# Designing a minibinder for a phage tail tube protein

How does a small helical protein grip a surface where greasy side chains lie among charges and glycine-rich loops? Covering nonpolar groups is favorable, but polar groups stripped of water need new partners. That is the problem at this site on a phage tail tube protein from Negativicutes.

Target sequence, possibly a single domain: MSGTPVDGVDFLISVNTGTSDLPAYKILGGQRSATFKRQADEIDASSKTSEGWKDTIPGLRSWGIDADALVLEGDEAYAKLDECYMNRTPVDIKYTRKDGSFWTGKATITDLSESSPHNDVATYTLTLSGIGKPVRTEAEIAGEEDNA

Starting binder, 72 residues in two helices: HSEEEEEEAARLARILRAKIRRLEEEMAELRERLREQARAYGRGSVQYELLMEAYEFFERNRDRARERLRAL

In silico complex, binder last:
């Protein structure tokens, strides 16, 4: 794929450190890069259609996030990720685009790996596997909600 | 022992200086992202506020490392 490079830092990932009823999304304070992935399985239906020709239909869709970050003191989002990973509980994720639109969804943490170089800041990598369908919220238009 | 204390302090100082250097590099990258976001969407945009929050996390960590270095 040629053209303008995709910059993973165009997204900001936030983690819900509160409850579902009273959410408190906190950014990953040390985040450096992130990749939002969406994939669909391919179902081979070739035996149903024609001799020797491959025929496919779309299967289940999935989403996920890969990210890397520095471990910073006072990072509530990292603390929540660590807690959820250790307890094997899902985490609520928001990722926000430059225009203010965002996706929210529930995910499992499938990788949370630290690297602690001797004379540098510790880093971690994060892999999130989405649970069900993510929800898109459009960007707010400044001033519109205050016209009452 | 005084000699051992001085060697440990020198070792910690090297670690802290490296940490400060790394944090300042990340802050410089975030400052550039903040400028781009302000230009494209304004300083009142949601993403600008989030980037500023990230910058402040780095800044607090850098300042804390600087304080520890000064105490050596």
């Amino acid at each position: 794929m040629s053209g303008t490079p995709v910059d993973g830092v165009d997204f900001l990932i936030s983690v819900n450190t509160g409850t579902s009823d009273l959410p408190a999304y906190k950014i990953l304070g040390g985040q450096r890069s992130a990749t939002f992935k969406r994939q669909a399985d391919e179902i081979d239906a070739s035996s149903k259609t024609s001799e020797g020709w491959k025929d496919t239909i779309p299967g289940l869709r999935s989403w996920g996030i890969d990210a890397d970050a520095l471990v910073l003191e006072g990072d509530e989002a990292y603390a929540k990720l660590d807690e959820c990973y250790m307890n094997r509980t899902p985490v609520d994720i928001k990722y926000t685009r430059k225009d203010g639109s965002f996706w929210t969804g529930k995910a499992t943490i499938t990788d949370l790996s630290e690297s602690s170089p001797h004379n540098d800041v510790a880093t971690y990598t994060l892999t999130l596997s989405g649970i069900g369908k993510p929800v898109r919220t459009e960007a707010e238009i400044a001033g519109e909600e205050d016209n009452a | 022992h005084s000699e051992e204390e001085e060697e440990e302090a020198a070792r910690l100082a090297r670690i802290l200086r490296a940490k400060i250097r790394r944090l300042e590099e990340e802050m410089a990258e975030l400052r550039e992202r903040l400028r781009e976001q302000a230009r494209a969407y304004g300083r009142g945009s949601v993403q600008y506020e989030l980037l500023m929050e990230a910058y402040e996390f780095f800044e607090r960590n850098r300042d804390r490392a600087r304080e520890r270095l000064r105490a050596l």

The target's strands contribute L12, I27, R32, L70 and T96, while its loops supply G29, L72, E73, K98, D120 and V121, among others. Each candidate edits the binder and is compared with the baseline, the best design so far. All structures and binding effects here, however plausible, are computed rather than measured.

## 1. Y41F

Y41, on binder helix 1, rests against target K98 and D99. Would Y41F bind better or worse than the baseline?

Prediction: Neither; about the same. Phenylalanine keeps both contacts, suggesting that the hydroxyl adds little. The baseline stands.

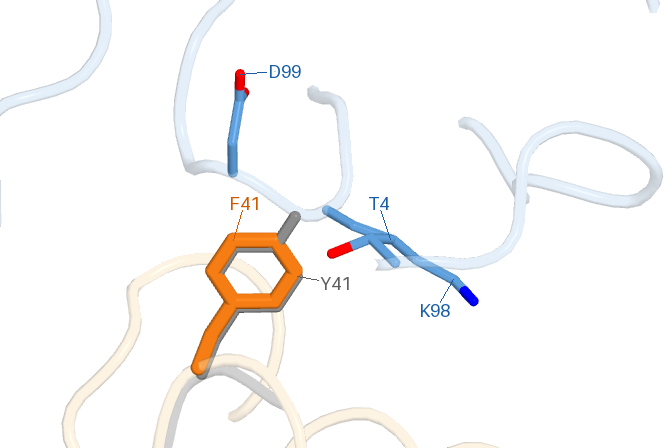
Y41F near target T4, K98 and D99, with the old side chain gray, the new one orange and target residues blue. Here and below, any dashes link polar atoms that lie close in one sampled model; the description keeps to bonds found in a majority of the models.

## 2. E53D and N61L

On helix 2, E53 touches target I27, while N61 lies against target L72 and hydrogen-bonds to the E73 backbone. Say we engineer in E53D and N61L: gain, loss or no real change?

Prediction: A large loss. No reliable bound arrangement emerges, and the pair is dropped. Leucine cannot make asparagine's side-chain hydrogen bond, and aspartate is shorter than glutamate, so either could be responsible.

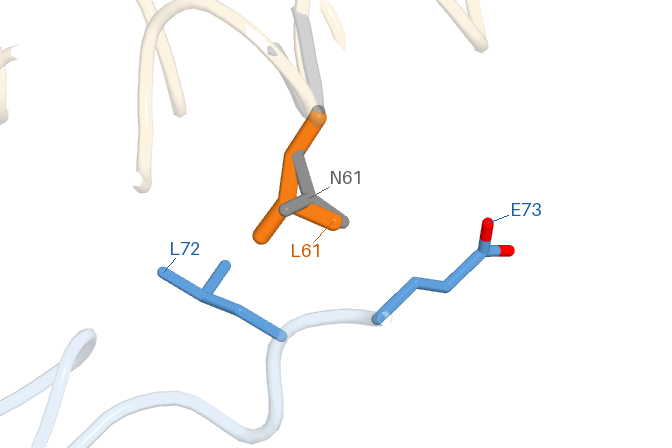
N61L overlaid on the baseline's pose, beside target L72 and E73.

## 3. R33L and Y41H

On helix 1, R33 touches target V9 and hydrogen-bonds to its backbone, and Y41 meets target K98 and D99. Where does the R33L, Y41H candidate land relative to the baseline?

Prediction: Far below it. The binder's placement becomes uncertain, and neither edit is kept. Losing arginine's hydrogen bond may matter, as may the smaller, more polar histidine ring.

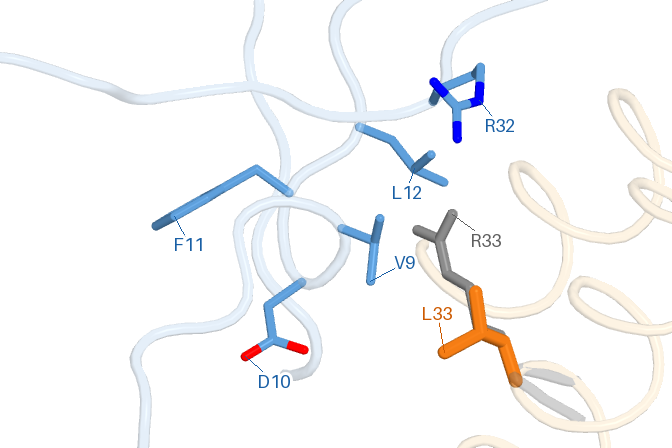
R33L overlaid on the baseline's pose, near target V9, D10, F11, L12 and R32.

## 4. E53K

Binder E53 leans on target I27. If we swap in E53K, does the binder hold on any differently?

Prediction: Not really. Lysine only grazes I27, and the charge seems unimportant beside this nonpolar neighbor. E53 stays.

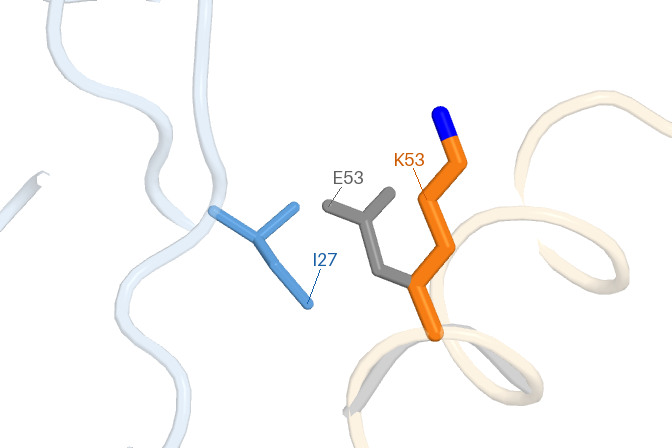
E53K beside target I27.

## 5. R68E

R68, near the end of helix 2, forms a salt bridge with target E73. Would R68E bind better or worse?

Prediction: About the same. The bridge gives way to neighboring negative charges, which water may screen. R68 stays.

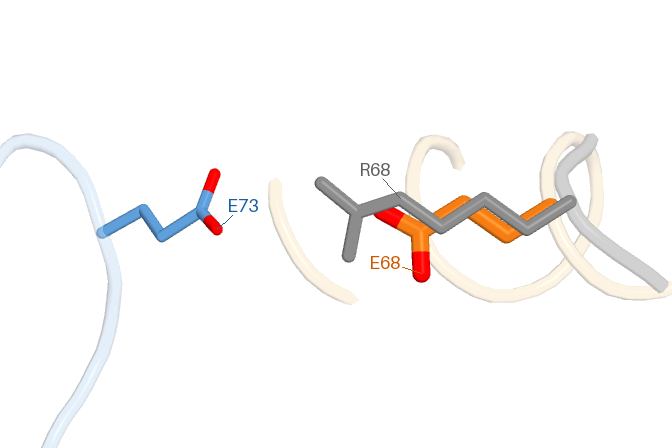
R68E beside target E73.

## 6. R22V

R22, on helix 1, contacts target L70 and V121 and forms a salt bridge with D120, but sits near the target's positive R32. Does R22V bring a gain, a loss or no real change?

Prediction: No real change. Valine keeps the nonpolar contacts, though binder E26 loses touch with target L70. Removing an attraction and a repulsion together may cancel out. R22 stays.

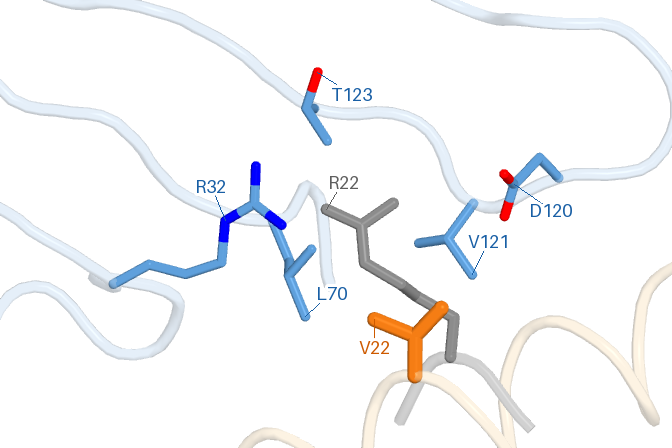
R22V among target R32, L70, D120, V121 and T123.

## 7. Q47Y

Q47, early in helix 2, hydrogen-bonds to the backbone of target D10 and T96 and touches L12, R97 and K98. Where does Q47Y land?

Prediction: Above the baseline. Tyrosine lies against target D10, F11, L12, T96, R97 and K98. Its broad ring probably covers enough surface to outweigh the loss of glutamine's hydrogen bonds, and of binder R22's contact with target L70. Q47Y joins the baseline.

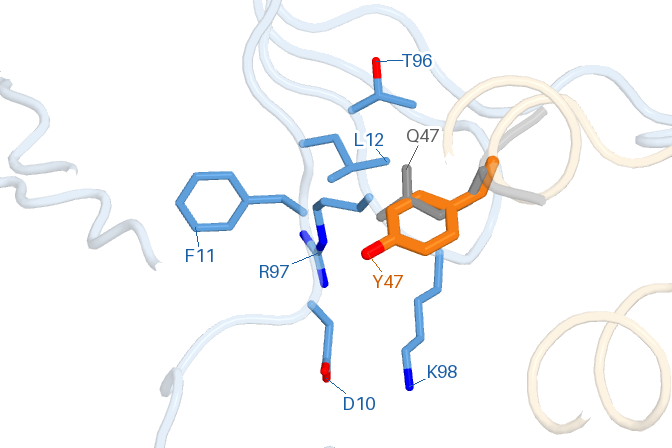
Q47Y among target D10, F11, L12, T96, R97 and K98.

## 8. E49L

E49, on helix 2, has no lasting contact with the target. Does E49L change the binder's hold?

Prediction: No; same as before. Leucine finds no steady partner either, so its nonpolar surface likely goes unused. E49 stays.

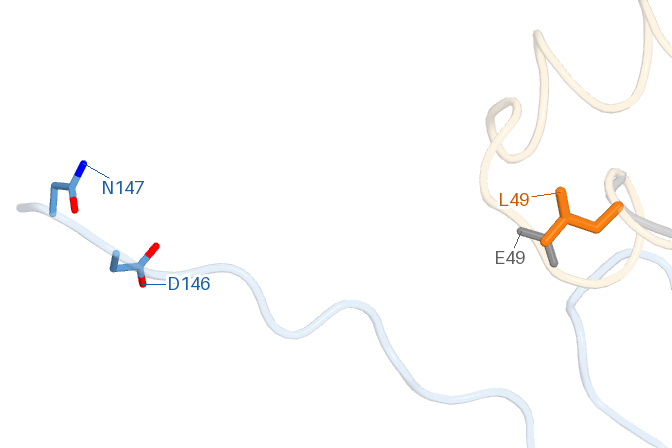
E49L with target D146 and N147.

## 9. A54K

A54, midway along helix 2, only brushes target I27 and G29. Would A54K bind better or worse?

Prediction: Better than the baseline. Lysine rests on I27 and hydrogen-bonds to the backbone of target G29 and Q31. It seems to suit this mixed patch, offering carbon to the isoleucine and an amino group to backbone carbonyls. A54K is carried forward.

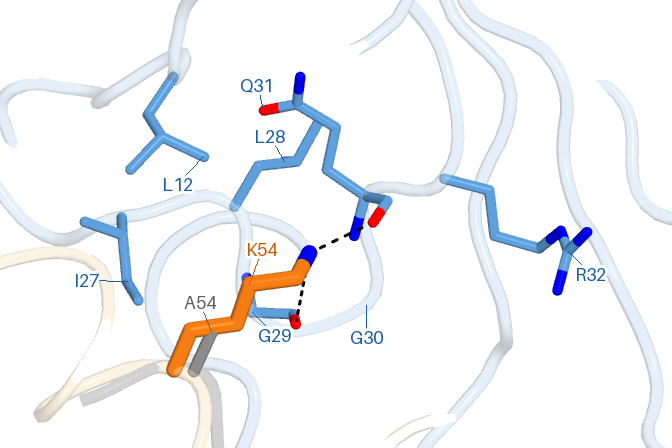
A54K near target L12, I27, G29 and Q31.

## 10. L50M

L50, on helix 2, nestles against target L12, I27 and T96. Say we introduce L50M: gain, loss or no real change?

Prediction: No real change. Methionine keeps those partners, though binder Y47 slips off target D10. Either nonpolar side chain appears to fit, and L50 stays.

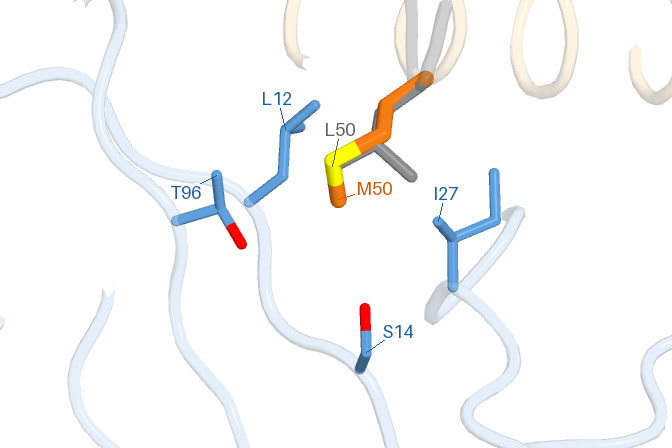
L50M among target L12, S14, I27 and T96.

## 11. F57L and F58T

On helix 2, F57 covers target G29, L72, G74 and D75, and F58 meets target G30, L70 and L72. Where does the F57L, F58T candidate land?

Prediction: Above the baseline, and both edits are adopted. L57 keeps L72, G74 and D75, while T58 only skims G29 and L72. Elsewhere, binder A18, L23 and K54 gain contacts with target N119, V121 and L12, respectively. Binder L23, Y47 and E53 lose those with target L72, F11 and I27. Smaller side chains may let the helices settle differently, but neither edit can be credited alone.

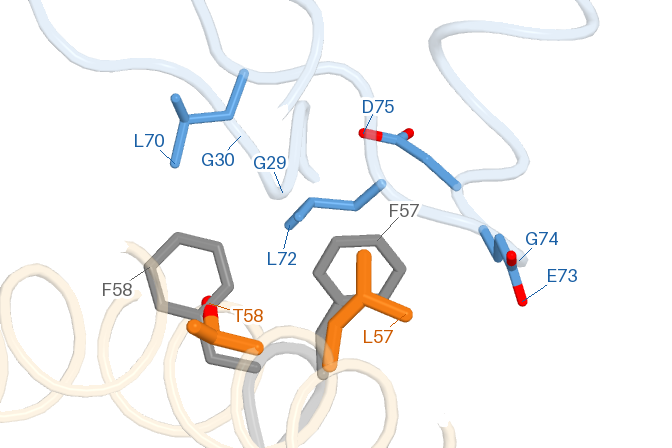
F57L and F58T near target G29, G30, L70, L72, G74 and D75.

## 12. L34M

L34, on helix 1, makes no consistent target contact. With L34M, does the binder hold on differently?

Prediction: Not really. Methionine also stays clear of the target. Binder Y47 loses a hydrogen bond it makes in the current baseline to the target D10 backbone, at no evident cost. L34 stays.

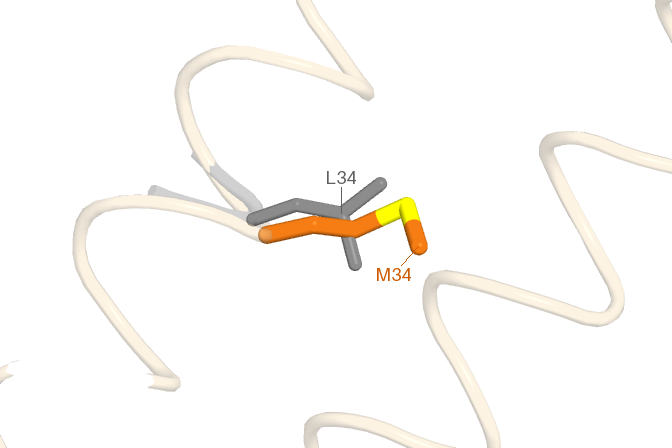
L34M, with no target residue close enough to draw.

## 13. E29F

Binder E29, on helix 1, lacks a steady partner on the target. Would E29F bind better or worse?

Prediction: Neither. The ring finds no partner, which probably explains the result. Binder Y47 regains target F11, while binder R33 nears the like-charged target K98. E29 stays.

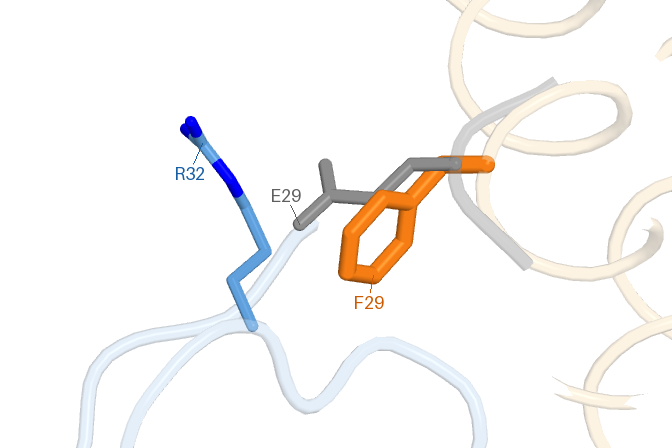
E29F near target R32.

## 14. L34M and V46P

Binder L34 sits off the interface, and V46, early in helix 2, hardly reaches target T96. Do L34M and V46P give a gain, a loss or no real change?

Prediction: No real change. M34 remains out of contact, and P46 meets target G100. Proline is often tolerated near a helix's start, which may apply here. Neither edit is kept.

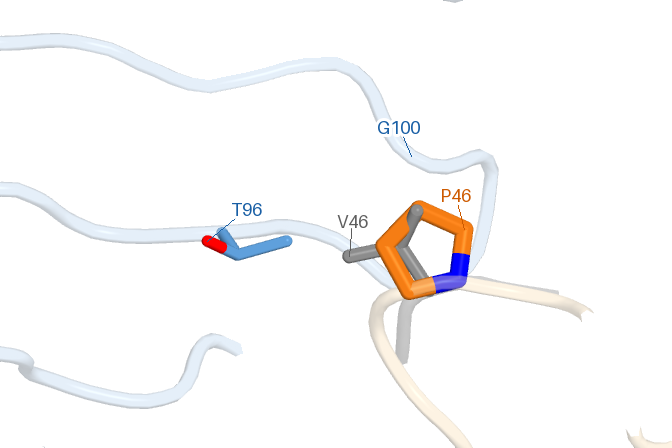
V46P near target T96 and G100.

## 15. R64L

R64, on helix 2, forms a salt bridge with target E73 in the current baseline. Where does R64L land?

Prediction: On par. Leucine makes only glancing contact with E73. As at binder position 68, the bridge seems dispensable on its own. R64 stays.

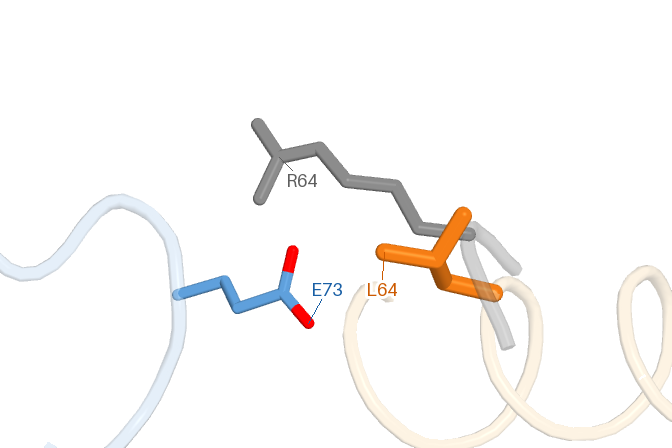
R64L beside target E73.

## 16. L51F and L57A

On helix 2, L51 touches target L12, and L57 sits on target L72, G74 and D75. With L51F and L57A, does the binder hold on differently?

Prediction: Yes, it loses much of its hold. No dependable pose is found, and the pair is discarded. Phenylalanine may crowd L12, alanine may leave L72 uncovered, or both.

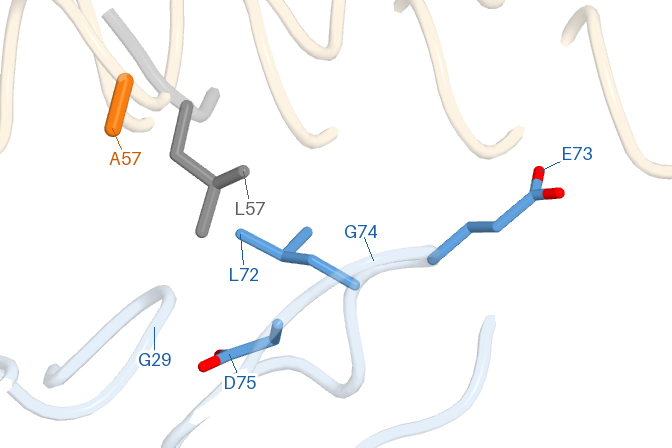
L57A near target G29, L72, E73, G74 and D75.

## 17. E53Q

Binder E53 now only brushes target I27. Would E53Q bind better or worse?

Prediction: About the same. Glutamine touches I27 just as lightly, again suggesting that charge matters little here. E53 stays.

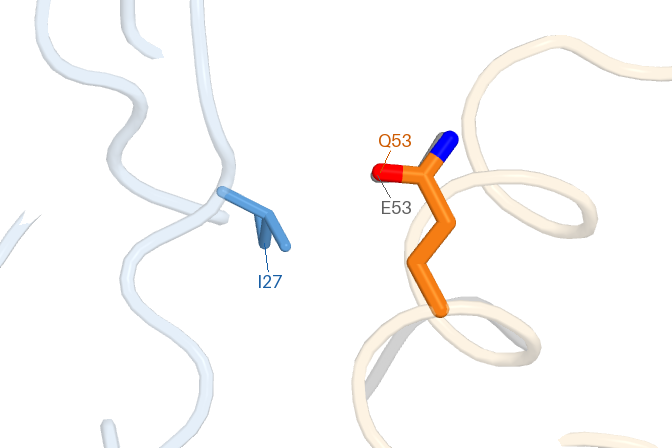
E53Q beside target I27.

## What this target wants

The best design is candidate 11, carrying Q47Y, A54K, F57L and F58T. It is predicted to bind far better than the start, with a confidently modelled interface.

Final sequence: HSEEEEEEAARLARILRAKIRRLEEEMAELRERLREQARAYGRGSVYYELLMEKYELTERNRDRARERLRAL

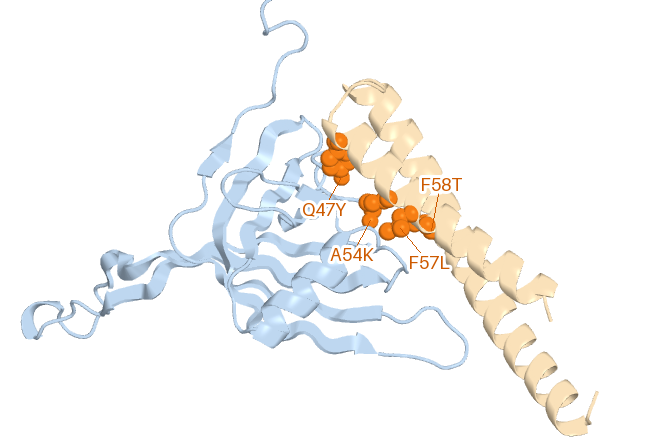
The final complex, with the target pale blue, the binder pale orange and side chains that differ from the start as orange spheres.

The predictions favor an interface centered on helix 2, mixing nonpolar coverage with hydrogen bonds to the target's backbone. They favor tyrosine at binder position 47, spread across target L12 and T96 to K98, and lysine at 54, reaching past target I27 to the G29 and Q31 backbone. Leucine or methionine suits position 50, and L51 helps cover target L12. Near target L72, the preferred combination is L57 with T58, alongside N61, which bonds to the target E73 backbone.

Helix 1 supports the modelled interface. Binder K19, R22 and L23 meet target V121, binder E26 pairs with target R32, and binder Q37 bonds to the target K98 backbone. Tyrosine or phenylalanine serves at position 41.

The predictions show no reward for new nonpolar groups at binder positions 29 and 49, and little sensitivity to charge at 22, 53, 64 or 68 changed singly. They argue for avoiding E53D with N61L, R33L with Y41H, and L51F with L57A, although which edit does the harm in each pair remains unresolved.